Fitting a minibinder to Alba

A phenylalanine on one of its beta strands is the landmark of this site on the DNA/RNA-binding protein Alba. Our starting binder, a helical miniprotein of 90 residues, meets that ring and the backbone on either side of it. Everything said here about structures and binding comes from computed predictions, not from measurements.

Target sequence: MSERRVIFVGKKPLHAYVRAVVKAMEDGDRELQLVARGATISRAVDVAEVCRRRNGHIAQGLPETVNIQHLTCESEEVDGENGARTVSVIRIDLEGVGDVPTAQED

Starting binder: SREAFERVVERLAKKSQAAFNKAGLENAGKEHIMAFLRVLFKLVRENPGASREELIQEMKRILRRQIAGLEPDDAYKVAEAMVDRVLAEQ

Backbone model:
């Protein structure tokens, strides 16, 4: 198992994944990994950048600073109807640093 | 044997993908699902008196601990599907 908690970025709206990052970091998990495959890779990059920039209302619940610590890409073979296929995979390591806003609403 | 065990784990991972997809975890991938299945096989082996529901609750806890943003009801459904498949192999 990975030591970092994982967010599998898929087809849900972007804000759902941003909210998952906020919640995890509020709970004390300051190091997370976003994982995405194929067409959802761009969404995973968007999630990471929204968190890093603290862009939008939901992202304001993040720690003072969110860093992209590490980004890797690799290929995986998956079985398809017409034989094996190669799918691109991205893993984005996020780190939250600094104070987290109070969990209670203002 | 180890080779036979790994073939079972891979087969069950392929069968479990649909449950992961329904929970919004289509990008978990075969390797992540296989890792979760290996944990579940270990849970079953180490807890021979555990009920189906006890195994589901523990697997749900593990899934939610490892996967951020996984809702309890979705985790339960994934855990239930995995547990039922693993128990059927016993």
């Amino acid at each position: 198992m990975s030591e970092r908690r994982v967010i599998f970025v898929g087809k849900k709206p972007l804000h759902a994944y941003v909210r998952a990052v906020v919640k995890a970091m509020e709970d004390g998990d300051r190091e997370l990994q976003l994982v995405a495959r194929g067409a959802t890779i761009s969404r995973a990059v968007d999630v990471a950048e929204v968190c890093r920039r603290r862009n939008g209302h939901i992202a304001q619940g993040l720690p003072e600073t969110v860093n992209i610590q590490h980004l890797t890409c690799e290929s995986e073979e998956v079985d398809g109807e017409n034989g094996a296929r190669t799918v691109s995979v991205i893993r984005i390591d996020l780190e939250g640093v600094g104070d987290v806003p109070t969990a209670q609403e203002d | 044997s180890r080779e036979a065990f790994e073939r079972v784990v891979e087969r069950l991972a392929k069968k479990s993908q649909a449950a992961f997809n329904k929970a919004g975890l289509e990008n978990a991938g075969k390797e992540h699902i296989m890792a979760f299945l290996r944990v579940l096989f270990k849970l079953v082996r180490e807890n021979p008196g555990a009920s189906r529901e006890e195994l589901i609750q523990e697997m749900k806890r593990i899934l939610r601990r490892q996967i951020a943003g996984l809702e309890p009801d979705d985790a339960y459904k994934v855990a239930e599907a995995m547990v039922d498949r693993v128990l059927a192999e016993q």

The ring is Alba's Phe8, and the binder's Leu25, Ala28, His32 and Ile67 gather against it. Each design below makes one replacement in the parent sequence, meaning the best binder so far, and is compared with that parent.

Arg65, in the binder's third helix, forms a salt bridge with Alba's Asp29. It also lies near the like-charged Arg5, to which its backbone makes a hydrogen bond. Which way, if any, would R65Q move predicted binding?

Result: Downward. Gln65 keeps the backbone bond but loses the salt bridge. Giving up the attraction to Asp29 may cost more than escaping Arg5 saves.

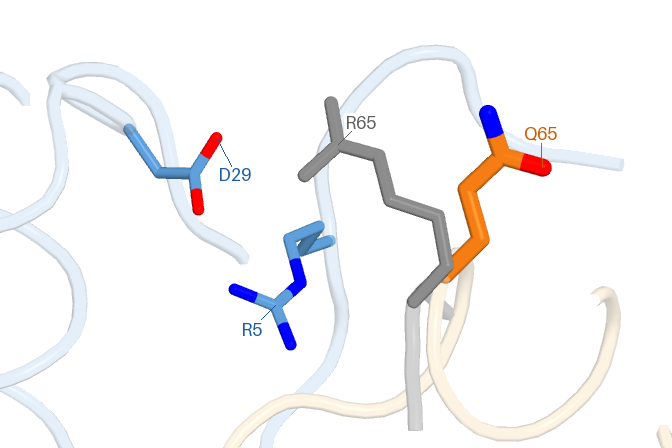
R65Q beside Alba's Arg5 and Asp29, with the old side chain gray, the new one orange and target residues blue. Here and below, any dashes link polar atoms that lie close in one sampled model; the text goes by what most predictions agree on, which may be fewer bonds.

Ala28, in the loop between the binder's first and second helices, rests against Alba's Phe8. Would you expect A28V to help the binder engage?

Result: No, it should hinder engagement severely. The prediction no longer settles on a reliable pose. Valine branches close to the backbone, and probably cannot fit where a lone methyl group meets the ring.

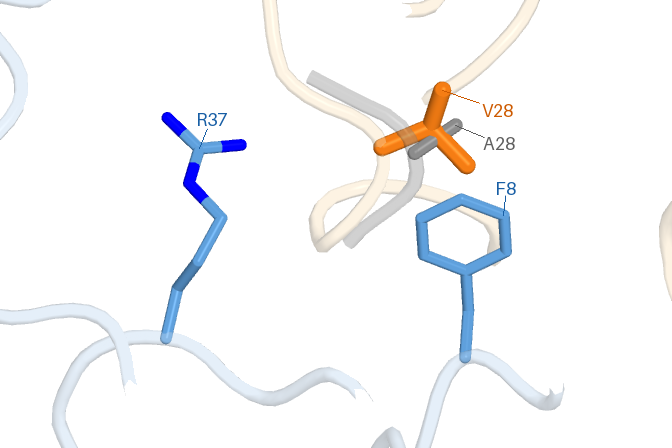
A28V with Alba's Phe8 and Arg37.

Ala68 lies in the loop after the third helix. It touches Alba's Arg5 and Ile7, and its backbone hydrogen-bonds to that of Val6. Does A68V impair modelled binding?

Result: Yes, it is impaired. Val68 keeps those contacts and adds packing with Val6 and Ala24, while the binder's Lys30 and His32 gain hydrogen bonds to Alba's Glu76 and Arg91. The contacts do not explain the loss, though the extra bulk may strain the fit.

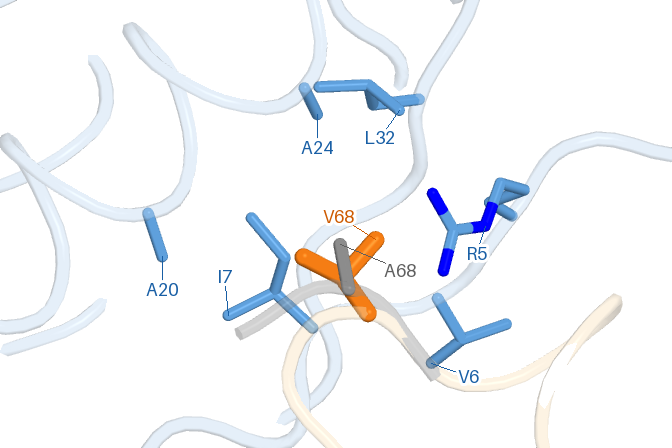
A68V among Alba's Arg5, Val6, Ile7, Ala20 and Ala24.

A68H puts a polar ring in place of the same alanine, against Alba's Arg5 and Ile7. Is it true that this would leave binding unaffected?

Result: No, predicted binding drops sharply, and no dependable complex emerges. Histidine is likely too large to let the binder's backbone stay paired with Val6.

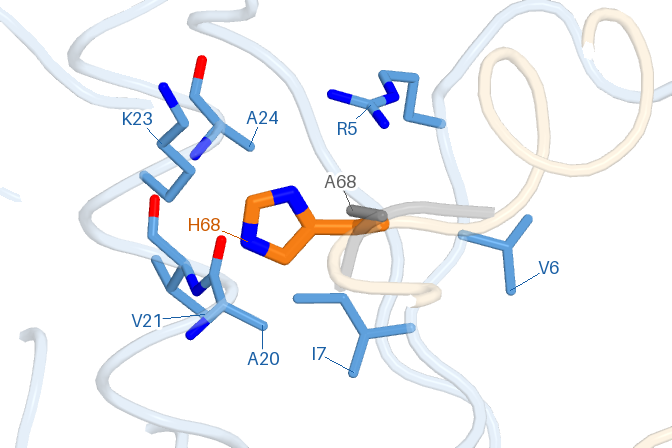
A68H laid onto the parent's pose, near Alba's Arg5, Val6, Ile7, Ala20 and Ala24.

Phe36, in the binder's second helix, leans on Met1 at Alba's N-terminus. Does F36L give Alba a stronger partner than the parent sequence?

Result: No, a roughly equivalent one by prediction. Leu36 has no lasting contact with the target, which suggests that touching Met1 is worth little. Chain ends are often mobile and make poor anchors.

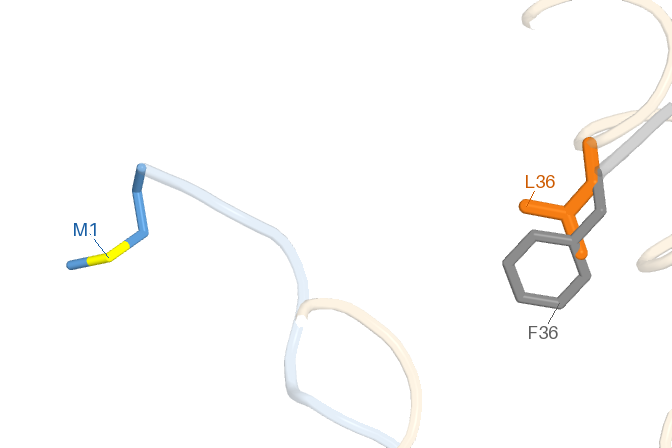
F36L with Alba's Met1.

Ala23, in the binder's first helix, only grazes Alba's Lys12. What is the net effect of A23V on computed binding?

Result: Essentially none. Val23 brushes Lys12 just as lightly, so this peripheral position seems to have room for the extra bulk and no use for it. The parent sequence is still the starting binder.

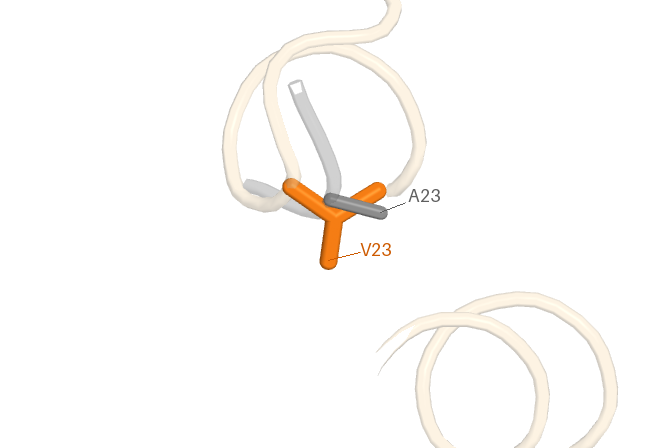
A23V, with no target residue close enough to draw.

Back at the binder's Arg65, R65F swaps the partner of Alba's Asp29 for an aromatic ring. In what direction would that move predicted binding?

Result: Downward. As with glutamine, the backbone bond to Arg5 survives and the salt bridge goes. The ring finds no packing in exchange, so these charged surroundings appear to offer it little.

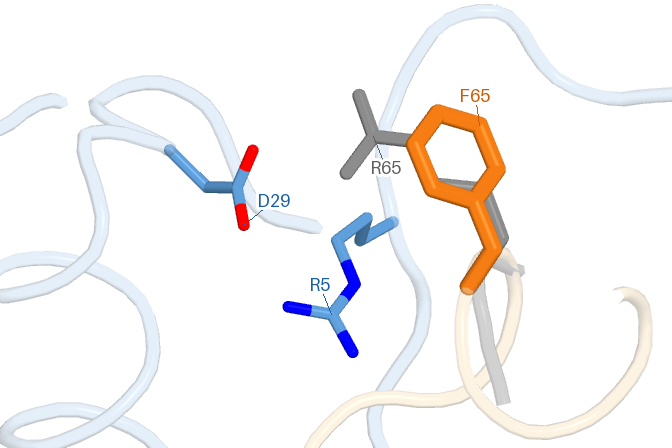
R65F with Alba's Arg5 and Asp29.

A68F places a large hydrophobic side chain where the binder's alanine meets Alba's Arg5 and Ile7. Should it help engagement?

Result: No, it should hinder it badly. The binder cannot be placed with confidence. Since polar and nonpolar rings both fare poorly here, and even valine loses ground, size is the likely problem.

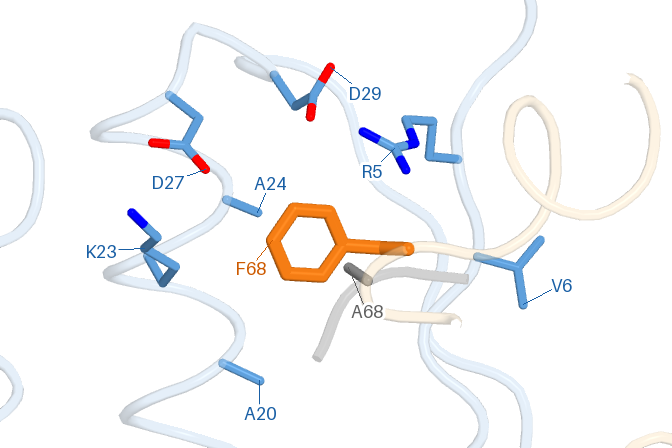
A68F near Alba's Arg5, Val6, Ala20, Lys23 and Ala24.

Gln17, in the binder's first helix, makes no consistent contact with Alba. Does Q17R impair modelled binding?

Result: No, it improves it, and this design becomes the parent sequence. Arg17 has no consistent target contact either, so the interface offers no direct explanation. An effect on the helix or on the binder's overall charge is possible.

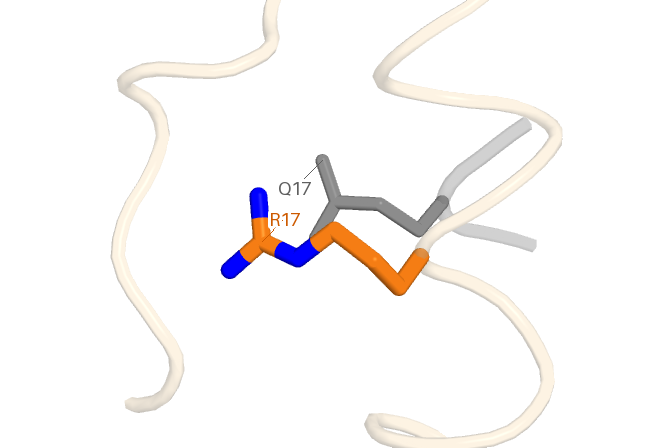
Q17R, with no target residue near enough to show.

In the new parent, Ala68 still touches Alba's Arg5 and Ile7 and pairs with the backbone of Val6. Would A68V leave binding unaffected in this background?

Result: No, predicted binding falls steeply. Val68 keeps the backbone bond and adds packing with Val6, Ala20 and Ala24, and the binder's Asn27 now touches Phe8. Again more contact accompanies a poorer design, perhaps because valine is wedged into a space better suited to alanine.

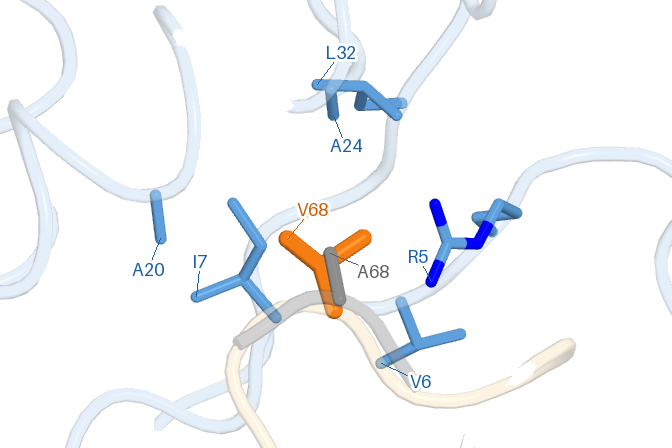
A68V in the Q17R background, among Alba's Arg5, Val6, Ile7, Ala20 and Ala24.

The binder's Arg65 in this parent shows only its backbone bond to Alba's Arg5, without the earlier salt bridge. Does reversing its charge with R65E make a stronger partner?

Result: No, a weaker one is predicted. Glu65 retains the backbone bond, so the contacts do not account for the difference, and a lost salt bridge cannot be the whole story at this position. Arginine may help through longer-range electrostatics or by supporting its own helix.

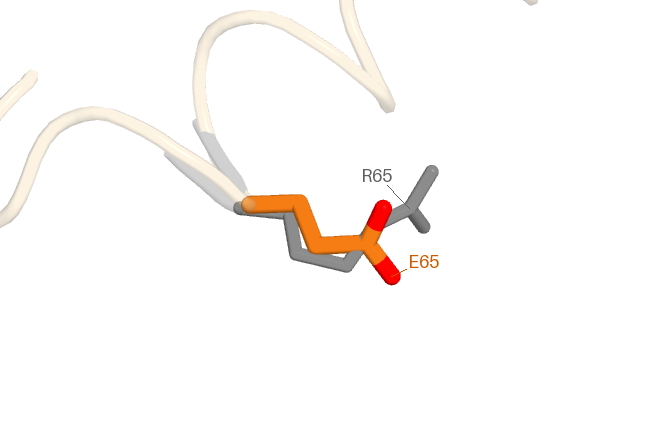
R65E, with no target residue within drawing range.

Asn27, in the binder loop beside Alba's Phe8, hydrogen-bonds to Thr40 and to the backbone of Val9. It also packs against Ala36 and Arg37, and its own backbone bonds to Arg37. What is the net effect of N27L?

Result: A large loss in predicted binding, with no trustworthy pose. Leucine is similar in shape to asparagine, but its side chain cannot form hydrogen bonds, so it would probably leave the target's polar groups unsatisfied.

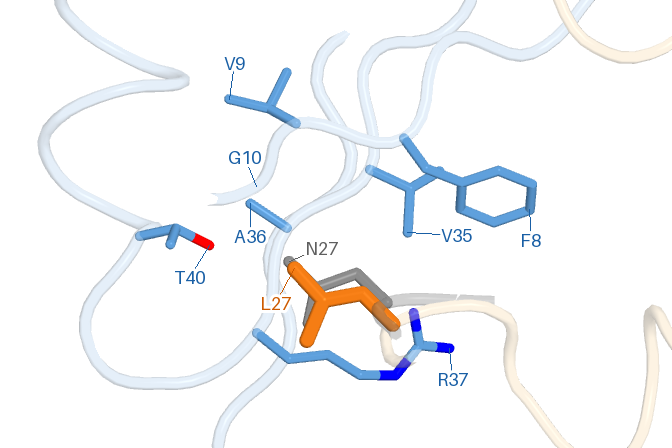
N27L among Alba's Phe8, Val9, Gly10, Ala36, Arg37 and Thr40.

N27S puts a short hydroxyl side chain where that asparagine bonds to Alba's Val9 and Thr40. Which way would it move computed binding?

Result: Upward, and the parent sequence now carries Q17R/N27S. Ser27 keeps the bonds to Val9 and Thr40, bonds to the backbone of Arg37, and packs against Phe8, Ala36 and Arg37. Its neighbors gain too: Glu26 touches Alba's Gly10, and the backbones of Glu26 and Ala28 both bond to Arg37. The smaller polar residue seems to let the whole loop sit closer.

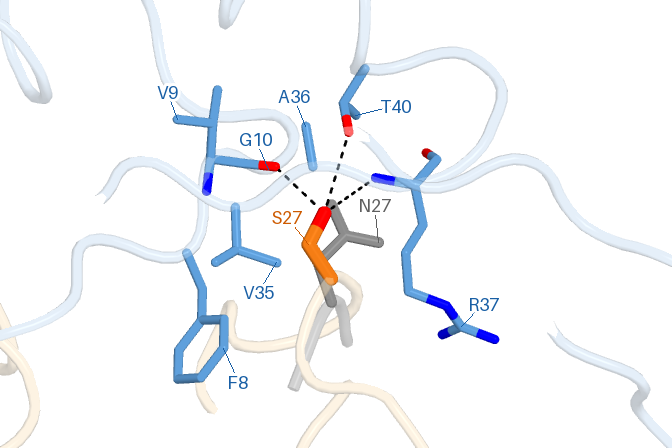
N27S with Alba's Phe8, Val9, Gly10, Ala36, Arg37 and Thr40.

The binder's Ser27 now links Alba's Val9, Arg37 and Thr40. Would you expect S27Q, a longer polar side chain, to help engagement?

Result: No, it should hinder it greatly. Gln27 still touches Phe8 and bonds to Arg37, but the bonds to Val9 and Thr40 vanish. The binder's Leu25 comes off Phe8 and Glu26 off Gly10, while Arg17 no longer lies near Arg37. The added length probably pushes the loop out of place.

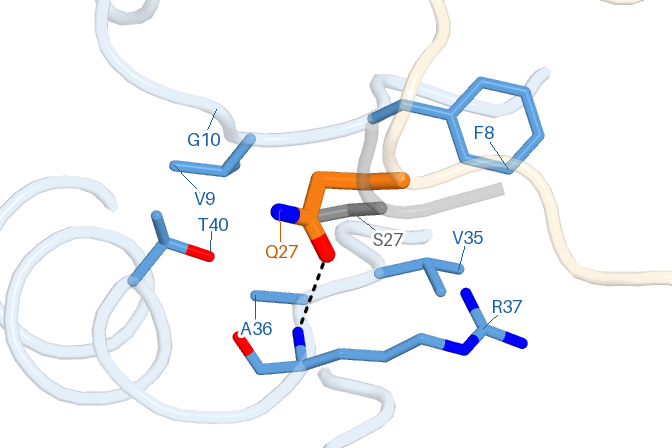
S27Q with Alba's Phe8, Val9, Gly10, Ala36, Arg37 and Thr40.

S27Y keeps a hydroxyl but mounts it on a ring, where the serine nestles against Alba's Phe8, Ala36 and Arg37. Does it impair modelled binding?

Result: Yes, severely, and no convincing pose remains. A hydroxyl evidently is not enough, and it likely has to sit close to the binder's backbone to suit this tight space.

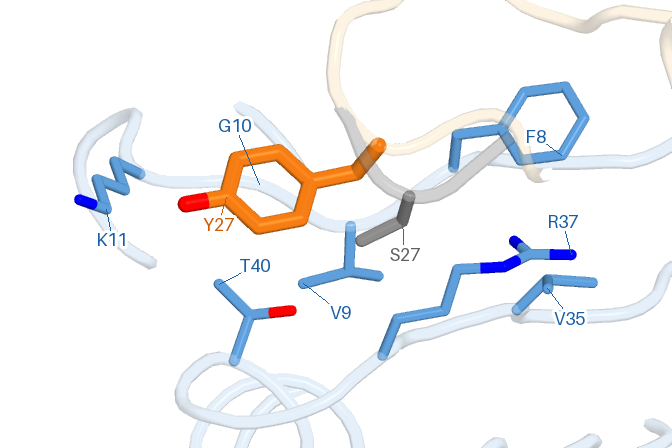
S27Y near Alba's Phe8, Val9, Gly10, Arg37 and Thr40.

Leu25, in the same binder loop, packs against Alba's Phe8. Is it true that L25F would leave binding unaffected?

Result: No, predicted binding drops a long way, and the complex loses its well-defined arrangement. Aromatic rings can stack favorably, but this one may be too broad and rigid for the crowded space around Phe8.

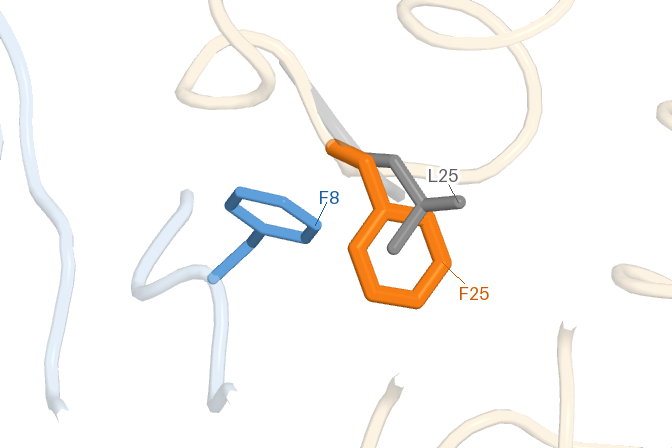
L25F with Alba's Phe8.

The best design overall is Q17R/N27S, which has a confidently modelled interface and is predicted to bind far better than the starting binder.

Final binder: SREAFERVVERLAKKSRAAFNKAGLESAGKEHIMAFLRVLFKLVRENPGASREELIQEMKRILRRQIAGLEPDDAYKVAEAMVDRVLAEQ

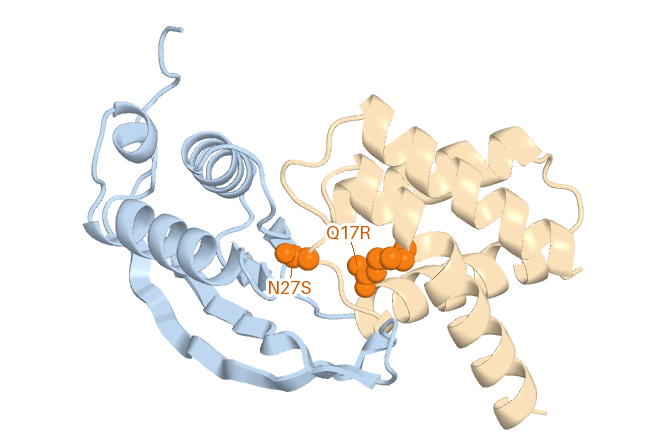
The final complex, with Alba pale blue, the binder pale orange and the Arg17 and Ser27 side chains as orange spheres.

What does Alba want from a binder? The predictions favor a close fit around its Phe8, supplied by the binder's Leu25, Ala28, His32 and Ile67, with leucine preferred to phenylalanine at 25 and alanine to valine at 28. Binder position 27 calls for a short polar side chain, serine best of those tried, that can bond to Alba's Thr40 and to the backbone at Val9 and Arg37. Position 68 favors alanine, which probably leaves room for the binder's backbone there and at Gln66 to pair with Alba's Val6.

Farther out, arginine is favored at binder positions 17 and 65, for reasons the contacts do not settle, while 23 and 36 tolerate the modest hydrophobic swaps tried. The salt bridge from the binder's Lys14 to Alba's Asp79 is present in both the starting and final models, but its value is untested. Above all, the predictions argue against added bulk at 25, 27, 28 and 68, even when it brings new contacts, and against a nonpolar side chain at 27.